# Substitutions in an antibody Fv directed at a Duganella PAAR domain

A lysine stands out at this site on the target, a zinc-binding Pro-Ala-Ala-Arg (PAAR) domain protein involved in type VI secretion in an unclassified Duganella. The binder, an antibody Fv, meets it with both its heavy chain (HC) and its light chain (LC). All structures and binding outcomes here are computed, and none is an experimental measurement.

Target sequence: MKNSKGLGVIRLGDQTTHGGKVISGQPSLKALGKTVAVEGDLTMCPQCKGTFPIQVASSDRHHHGKAVAYDGDKAACGARLISSI

Starting design: VH: QVQLLESGGKLVKPGGSLRLSCAASGFTFSDFQMIWIRQAPGKGLEWISYINADGNKKIYADSLMGRFTISRDNAKNSLYLQMNSLRTEDTAVYYCAREKVIQIGEMYYVFITDHWGQGTLVTVSS VL: DIVMTQSPLSLPVTPGEPASISCRSSQSFLRGGIRLRVEWYLQKPGQSPQLLIYLNSKRFSGVPDRFSGSGSGTDFTLKISRVEAEDAGVYYCMQFSPGKQTFGGGTKVEIK

Structure prediction before any mutation:
């Protein structure tokens, strides 16, 4: 599942540019067998020493009113999310 | 039991170089991220540098001006601090410390500095 | 950069009396709207620092319940409800910002 710019969605377990990972997602929304993450879903960041929500600036798709996260979207700590698809 | 033991602190002239070591035991060193902290005589604590568990992410305090390099050898359970172009203001006790992740509730994690070494004294003087 | 300012610098305390240490940050939020997360450390004479409080208010394992942390925004406080002789030392607050850690200047607690 990709957006209009060809960027893949963020899924549970995807990495961040800070060496962190996505640790929550939307159970009812899957892409290639993995749970998709949206705005407000959580990341763990070892560099910034905690848990930080995904902040989506703009999105082509929403799920239950929350913007779906795509490759290059950011966590609150400033890390960029890296799609595995 | 968790142990961290710093070594290599000594008297060095300004402009000199020195490598500090931190030997880790009692835990799986490669699972933990590590930091260096220093304390000038009679002064407070100053964070110096950070390295992640596998050693590919490193961060330094801006005050170091690129003069120090953190590294680790996970096979030897050792953390290092290479200090170059030493100045008198670098005189301090240098501590290594490990950072532990704690899960708070279901989905929240925090990192804490749960163990510190005893420190090693670096003196930079003419 | 965030500056953490502690007060008082020195705090003489009679045993059994309460103590209160203040830590003020130069900013109330970090990038992305993240609230400050403060830790408190005690360095007893001749020893390495030890963690007391993390996440503003949570006691680390083995820390007596006479220690409590509070605060939000720019103002953070460590309280000792009844000071004991073993509580003497220098107390530091510390905050995490993305990629950096910043200590306060320290508060020396002395037992009178």
């Amino acid at each position: 599942m990709k957006n209009s710019k060809g960027l893949g969605v963020i899924r549970l377990g995807d990495q961040t540019t800070h060496g962190g990972k996505v640790i929550s997602g939307q159970p009812s929304l899957k892409a290639l067998g993995k749970t998709v993450a949206v705005e407000g879903d959580l990341t763990m960041c070892p560099q910034c020493k905690g848990t930080f929500p995904i902040q989506v600036a703009s999105s082509d798709r929403h799920h239950h009113g929350k913007a779906v996260a795509y490759d290059g979207d950011k966590a609150a700590c400033g890390a960029r999310l890296i799609s595995s698809i | 039991q968790v142990q961290l033991l710093e070594s290599g602190g000594k008297l060095v002239k300004p402009g000199g170089s020195l490598r500090l070591s931190c030997a880790a035991s009692g835990f799986t060193f490669s699972d933990f991220q590590m930091i260096w902290i220093r304390q000038a005589p009679g002064k407070g604590l100053e964070w110096i540098s950070y390295i992640n568990a596998d050693g590919n992410k490193k961060i330094y305090a801006d005050s170091l001006m690129g003069r120090f390099t953190i590294s680790r050898d996970n096979a030897k359970n050792s953390l290092y601090l290479q200090m170059n172009s030493l100045r008198t203001e670098d005189t301090a006790v240098y501590y290594c410390a490990r950072e532990k992740v704690i899960q708070i509730g279901e989905m929240y994690y925090v990192f804490i500095t749960d163990h510190w070494g005893q420190g090693t004294l670096v003196t930079v003087s003419s | 950069d965030i500056v953490m300012t502690q007060s008082p610098l020195s705090l003489p305390v009679t045993p059994g009396e309460p103590a209160s240490i203040s830590c003020r940050s130069s900013q109330s939020f970090l990038r992305g709207g993240i609230r400050l997360r403060v830790e408190w450390y005690l360095q007893k004479p001749g020893q390495s620092p030890q963690l007391l409080i993390y996440l503003n208010s949570k006691r680390f394992s083995g820390v007596p319940d006479r220690f409590s942390g509070s605060g939000s925004g720019t103002d953070f406080t460590l309280k000792i409800s009844r000071v004991e002789a073993e509580d003497a030392g220098v107390y530091y607050c510390m905050q995490f910002s993305p990629g950096k850690q910043t200590f306060g200047g320290g508060t020396k607690v002395e037992i009178k």

Binder residues are marked HC or LC and numbered sequentially along each chain, not by an antibody scheme. In the starting design, target Lys49 forms a salt bridge with HC Glu99 and lies against HC Phe111, LC Phe96 and LC Gln101. In CDR-H3, HC Tyr109 and HC Phe111 pair backbone to backbone with target Thr51 and Lys49, respectively. CDR-H1 meets target Pro46, CDR-H2 meets Thr17 and Gln47, and CDR-L1 reaches the surface around Phe52 and Ala76. This design is the first running best.

Round 1. LC G32P replaces a CDR-L1 glycine whose backbone hydrogen-bonds to target Gln55. The substitution is predicted to be harmful and is dropped. The variant has no reliable bound structure, so its contacts are unknown. Proline restricts the backbone and may prevent the loop from taking the shape this surface needs.

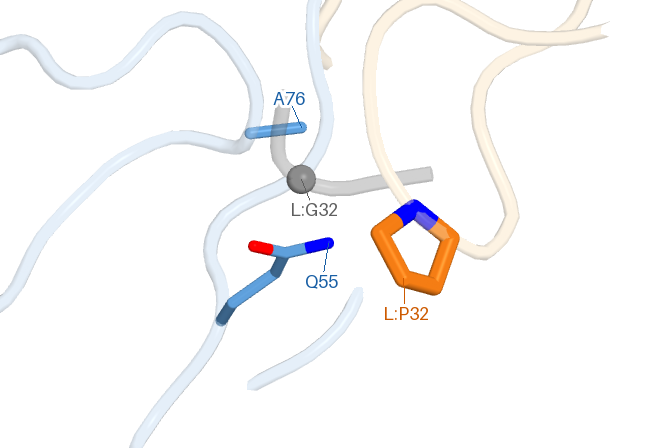
LC G32P is overlaid on the earlier design's pose near target Gln55 and Ala76, with the old residue in gray, the new one in orange and the target's residues in blue. Only one of the repeated predictions is pictured each time, with dashes for its possible hydrogen bonds; the discussion ignores those that don't recur across predictions.

Round 2. HC Y50N and HC I59V shorten two CDR-H2 side chains that rest against target Gln47. The pair comes out far behind in the prediction, and the starting design remains the running best. The Fv can no longer be placed with confidence. Loss of the surface supporting Gln47 is a likely cause, though the share of each substitution is unknown.

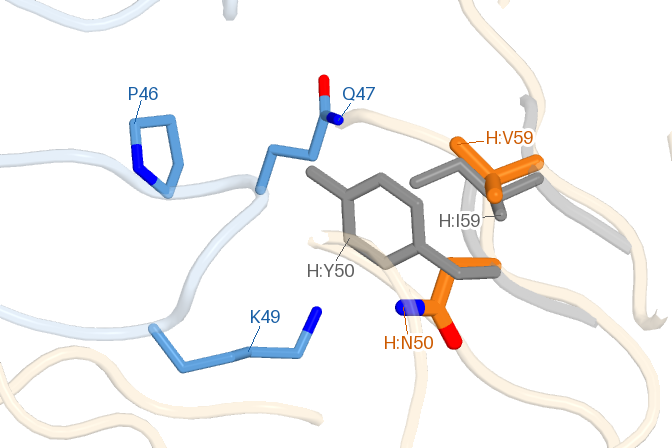
HC Y50N and HC I59V are overlaid on the earlier design's pose beside target Pro46, Gln47 and Lys49.

Round 3. HC K57Q changes a CDR-H2 lysine that hydrogen-bonds to the backbone of target Thr17, while LC G99S changes a CDR-L3 glycine that grazes target Gln47 and Cys48. Together they are predicted to be helpful, and both enter the running best. HC Gln57 keeps the Thr17 bond, adds hydrogen bonds to target Gln47 and the Gly19 backbone, and lies against His18. LC Ser99 stays in marginal contact, and HC Met107 gains contact with target Ile23. An amide that both donates and accepts hydrogen bonds plausibly suits this polar patch, but neither substitution is tested alone.

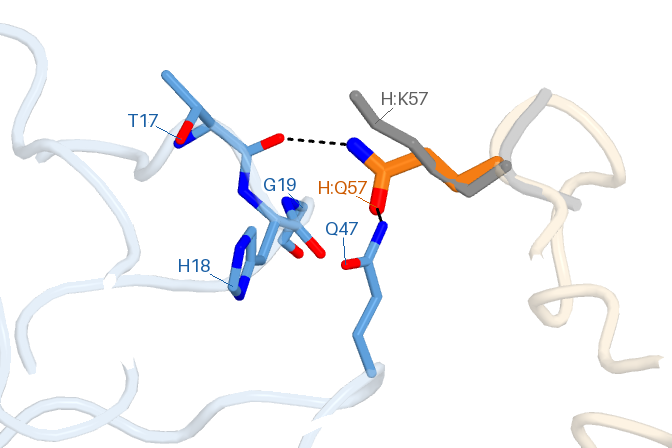
HC K57Q is shown with target Thr17, His18, Gly19 and Gln47.

Round 4. HC Y50L removes the ring lying against target Gln47, and LC G32R puts arginine at the glycine bonded to target Gln55. The prediction places this variant behind the running best, so neither is kept. HC Leu50 only brushes target Pro46 and Gln47, whereas LC Arg32 retains the Gln55 bond and adds one to the target Cys77 backbone. Elsewhere, HC Gln57 leaves target His18, LC Arg37 loses its bond to the target Cys48 backbone, and a like-charge approach between LC Arg31 and target Lys74 disappears. The looser CDR-H2 packing may outweigh the gains.

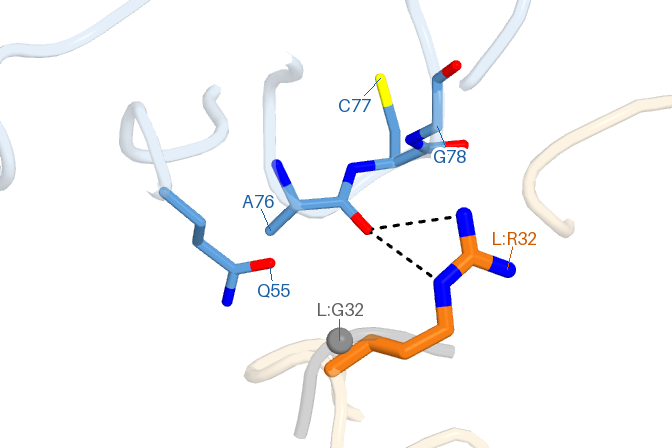
LC G32R is shown with target Gln55, Ala76, Cys77 and Gly78.

Round 5. HC E106Y replaces a CDR-H3 glutamate that has no stable contact with the target. It comes out ahead in the prediction and is carried forward. The tyrosine makes no lasting contact either, although neighboring HC Met107 now touches target Leu42 and hydrogen-bonds through its backbone to target Thr51. The effect is probably indirect, through loop shape or the removal of a negative charge.

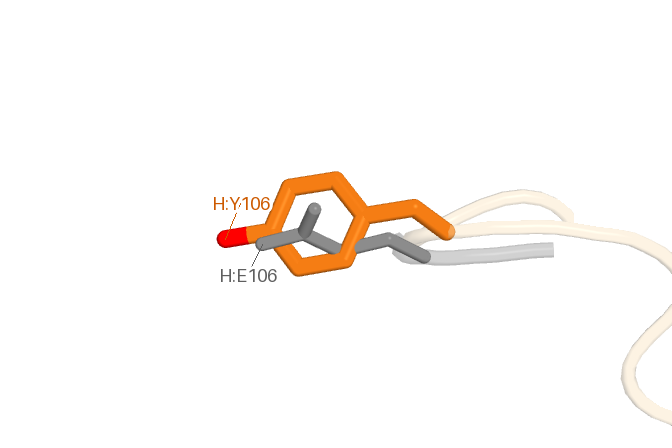
HC E106Y is shown with no target residue near enough to be drawn.

Round 6. HC Q57T shortens the glutamine resting on target His18, and HC Y108V removes a CDR-H3 ring that covers target Leu42 and Thr51. The combination is predicted to be very harmful and is discarded. No dependable pose emerges. Short, beta-branched side chains may fail to reach these patches, but the loss cannot be assigned to either one.

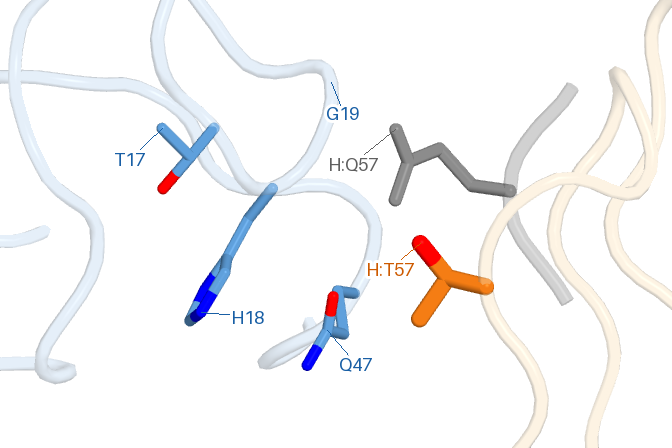
HC Q57T is shown with target Thr17, His18, Gly19 and Gln47.

Round 7. HC M107H alters the CDR-H3 methionine that touches target Ser24 and Leu42 and bonds through its backbone to Thr51. The substitution is predicted to be harmless, with no gain, so the running best keeps methionine. HC His107 instead lies against target Ile23 and Ser24 and hydrogen-bonds to the Ile23 backbone. One set of contacts appears to compensate for the other.

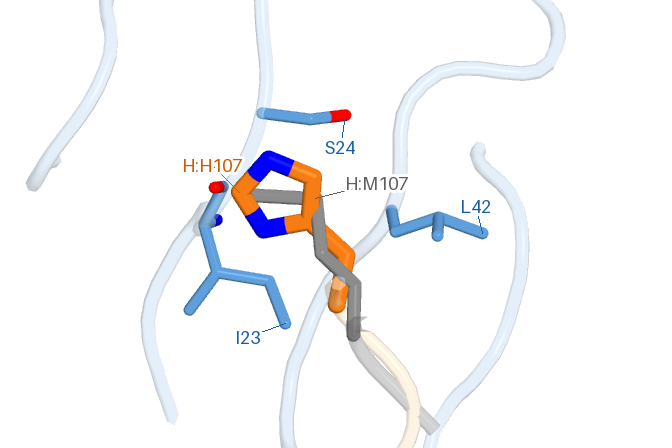
HC M107H is shown with target Ile23, Ser24 and Leu42.

Round 8. LC G32Y places an aromatic ring at the glycine whose backbone bonds to target Gln55. The variant comes out level in the prediction and is not adopted. LC Tyr32 rests on target Ala76, while the Gln55 bond and the contact of HC Met107 with target Leu42 are lost. The position evidently has room for bulk and can do without that bond, which supports backbone restriction as the problem with proline.

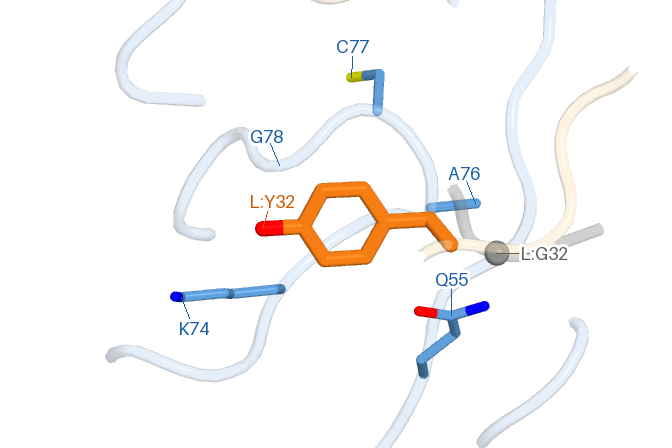
LC G32Y is shown with target Gln55, Lys74, Ala76, Cys77 and Gly78.

Round 9. LC I34G removes a CDR-L1 side chain that sits against target Phe52 and Ala76. This is predicted to be harmful, and isoleucine stays. Glycine holds no steady contact, and HC Met107 again parts from target Leu42. Because that second loss is tolerated in round 8, the likelier cause is the uncovered hydrophobic patch, perhaps together with a more flexible loop.

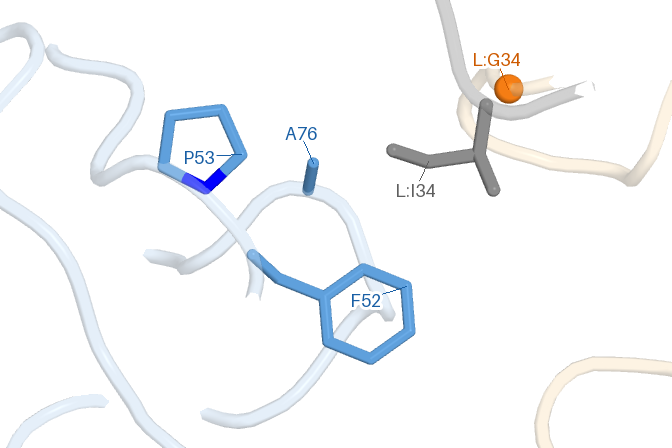
LC I34G is shown with target Phe52, Pro53 and Ala76.

Round 10. HC Y50W enlarges the ring on target Gln47, and HC M107F replaces the methionine that contacts target Ser24, Leu42 and Thr51. The pair falls behind in the prediction and is set aside. HC Trp50 covers target Pro46 and Gln47, and HC Phe107 meets Ile23 and Leu42 while keeping the Thr51 bond. However, HC Tyr109 and HC Phe111 lose their backbone pairing with target Thr51 and Lys49, and LC Gln101 leaves Lys49. The added bulk may shift CDR-H3 off the target strand.

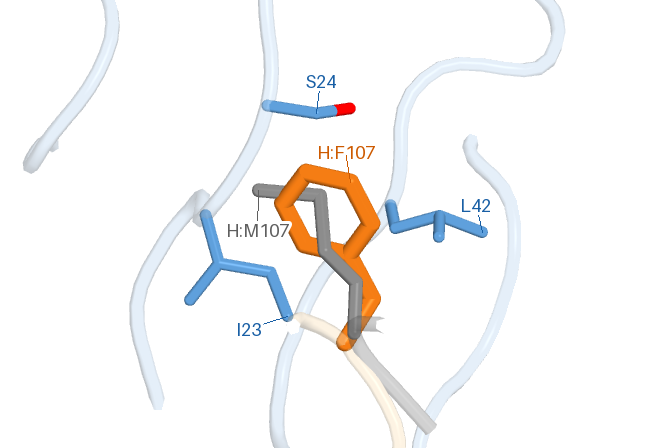
HC M107F is shown with target Ile23, Ser24 and Leu42.

Round 11. HC E99N neutralizes the CDR-H3 glutamate salt-bridged to target Lys49, and LC F96Q replaces the CDR-L3 ring lying against the same lysine. The predicted effect is very harmful, leaving the running best unchanged. The modelled complex is too uncertain to show new contacts. An enclosed lysine generally needs a countercharge at its tip and nonpolar cover along its stem, and this pair probably weakens both.

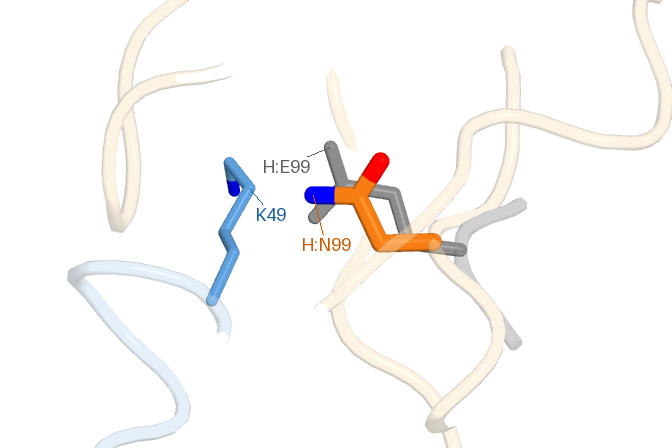
HC E99N is overlaid on the earlier design's pose beside target Lys49.

Round 12. HC F111W enlarges a CDR-H3 residue that contacts target Met44, Pro46 and Lys49 and pairs with the Lys49 backbone. It comes out far ahead in the prediction and joins the running best. HC Trp111 preserves those interactions and extends to target Cys45 and Gly50, although HC Met107 loses its Leu42 contact and Thr51 bond. The broader indole seems to fill this surface more completely without disturbing the backbone pairing.

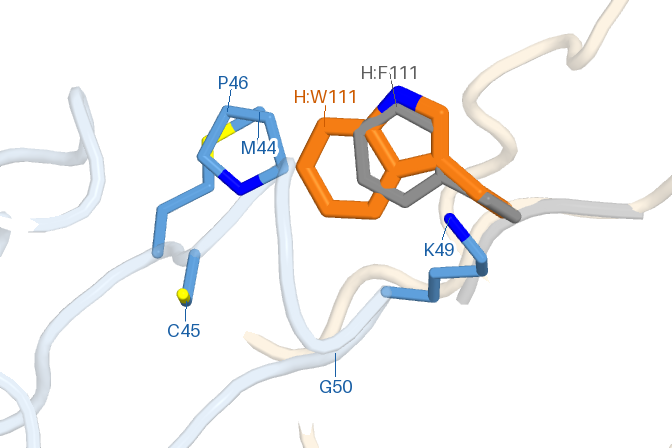
HC F111W is shown with target Met44, Cys45, Pro46, Lys49 and Gly50.

Round 13. LC S99D puts a negative charge at the CDR-L3 serine, which now rests against target Gln47. The prediction rates it harmless but no better, and serine is retained. LC Asp99 only skims target Gln47 and Cys48, suggesting that close contact at this position contributes little.

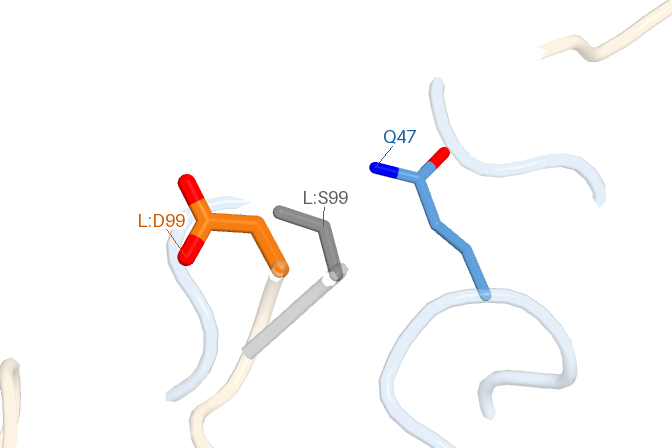
LC S99D is shown with target Gln47.

Round 14. HC V101L lengthens a CDR-H3 residue that grazes target Met44, and HC Y109I replaces the tyrosine that covers target Ile23 and Met44 and bonds to Thr51. This variant lands far behind in the prediction and is dropped. HC Leu101 has no stable contact, and HC Ile109 keeps Met44 and the backbone bonds to Thr51 but loses Ile23. HC Gln57 also loses its bond to target Thr17. Backbone pairing alone appears insufficient, and the ring's reach may matter, though the leucine could share responsibility.

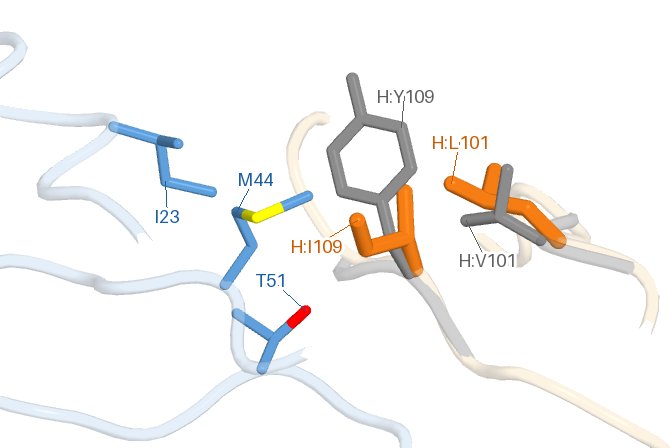
HC Y109I and HC V101L are shown with target Ile23, Met44 and Thr51.

Round 15. HC I59P replaces the CDR-H2 isoleucine that leans on target Gln47. The substitution is predicted to be harmful and is not kept. Proline makes no persistent contact with the target. It probably withdraws support from Gln47 and may also distort the local backbone.

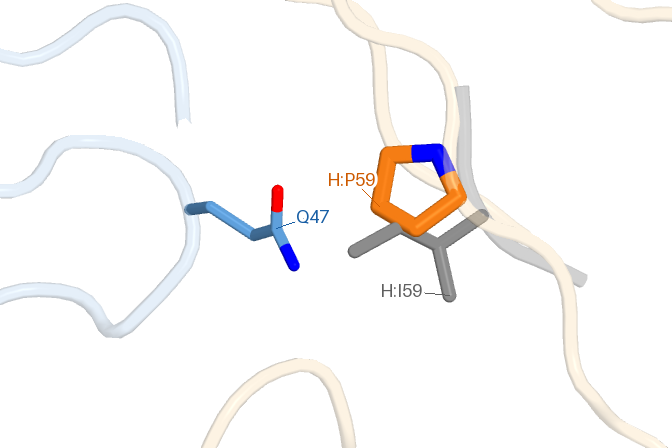
HC I59P is shown with target Gln47.

Round 16. LC I34H changes the isoleucine on target Phe52, Ala76 and Cys77, and LC R37H changes a CDR-L1 arginine that hydrogen-bonds to the backbones of target Cys48 and Lys49. Together they come out behind in the prediction, and the running best stands. LC His34 contacts target Phe52 and Pro53 and bonds to the Thr51 backbone, but LC His37 has no stable contact, and LC Gly32 loses its bond to target Gln55. Histidine is probably too short to replace the arginine, although the two effects are not separated.

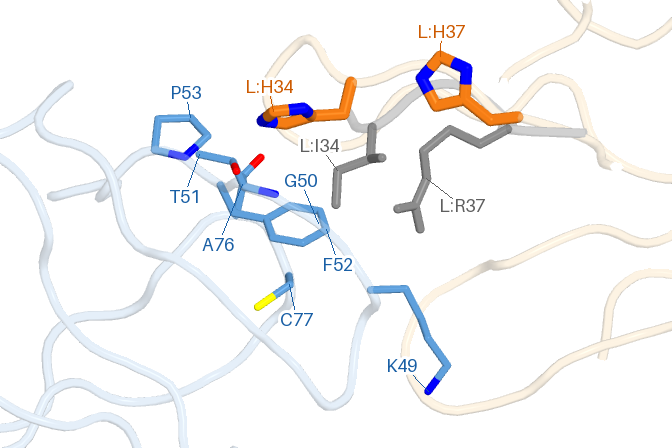
LC I34H and LC R37H are shown with target Lys49, Gly50, Thr51, Phe52, Pro53, Ala76 and Cys77.

The best design overall carries HC K57Q, HC E106Y, HC F111W and LC G99S. It comes out far ahead of the starting design in the prediction, and its interface is modelled with confidence.

Final design: VH: QVQLLESGGKLVKPGGSLRLSCAASGFTFSDFQMIWIRQAPGKGLEWISYINADGNQKIYADSLMGRFTISRDNAKNSLYLQMNSLRTEDTAVYYCAREKVIQIGYMYYVWITDHWGQGTLVTVSS VL: DIVMTQSPLSLPVTPGEPASISCRSSQSFLRGGIRLRVEWYLQKPGQSPQLLIYLNSKRFSGVPDRFSGSGSGTDFTLKISRVEAEDAGVYYCMQFSPSKQTFGGGTKVEIK

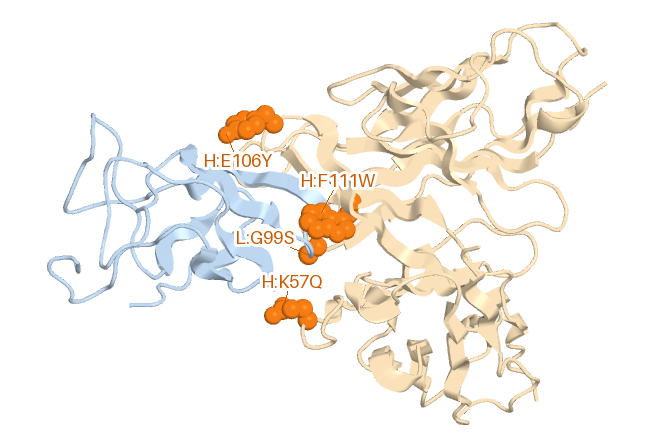
The final complex is shown with the target in pale blue, the binder in pale orange and the side chains that differ from the start as orange spheres.

The predictions favor a binder that encloses target Lys49 and pairs with the backbone from Lys49 to Thr51. The clearest preference is for tryptophan at HC 111, covering target Met44 to Pro46, Lys49 and Gly50. Single substitutions also support nonpolar side chains such as isoleucine at LC 34, over target Phe52 and Ala76, and at HC 59, against Gln47. Tyrosine is favored over glutamate at HC 106, apparently indirectly.

Paired substitutions give less certain support to an acid at HC 99 and an aromatic ring at LC 96 around the lysine, tyrosines at HC 50, 108 and 109, glutamine at HC 57 and a long hydrogen-bond donor at LC 37. There is room for variation at HC 107, LC 32 and LC 99, which tolerate histidine, tyrosine and aspartate, respectively. The predictions disfavor shrinking the main packing residues, placing proline at HC 59 or LC 32, and adding bulk that gains local contacts at the cost of CDR-H3 backbone pairing.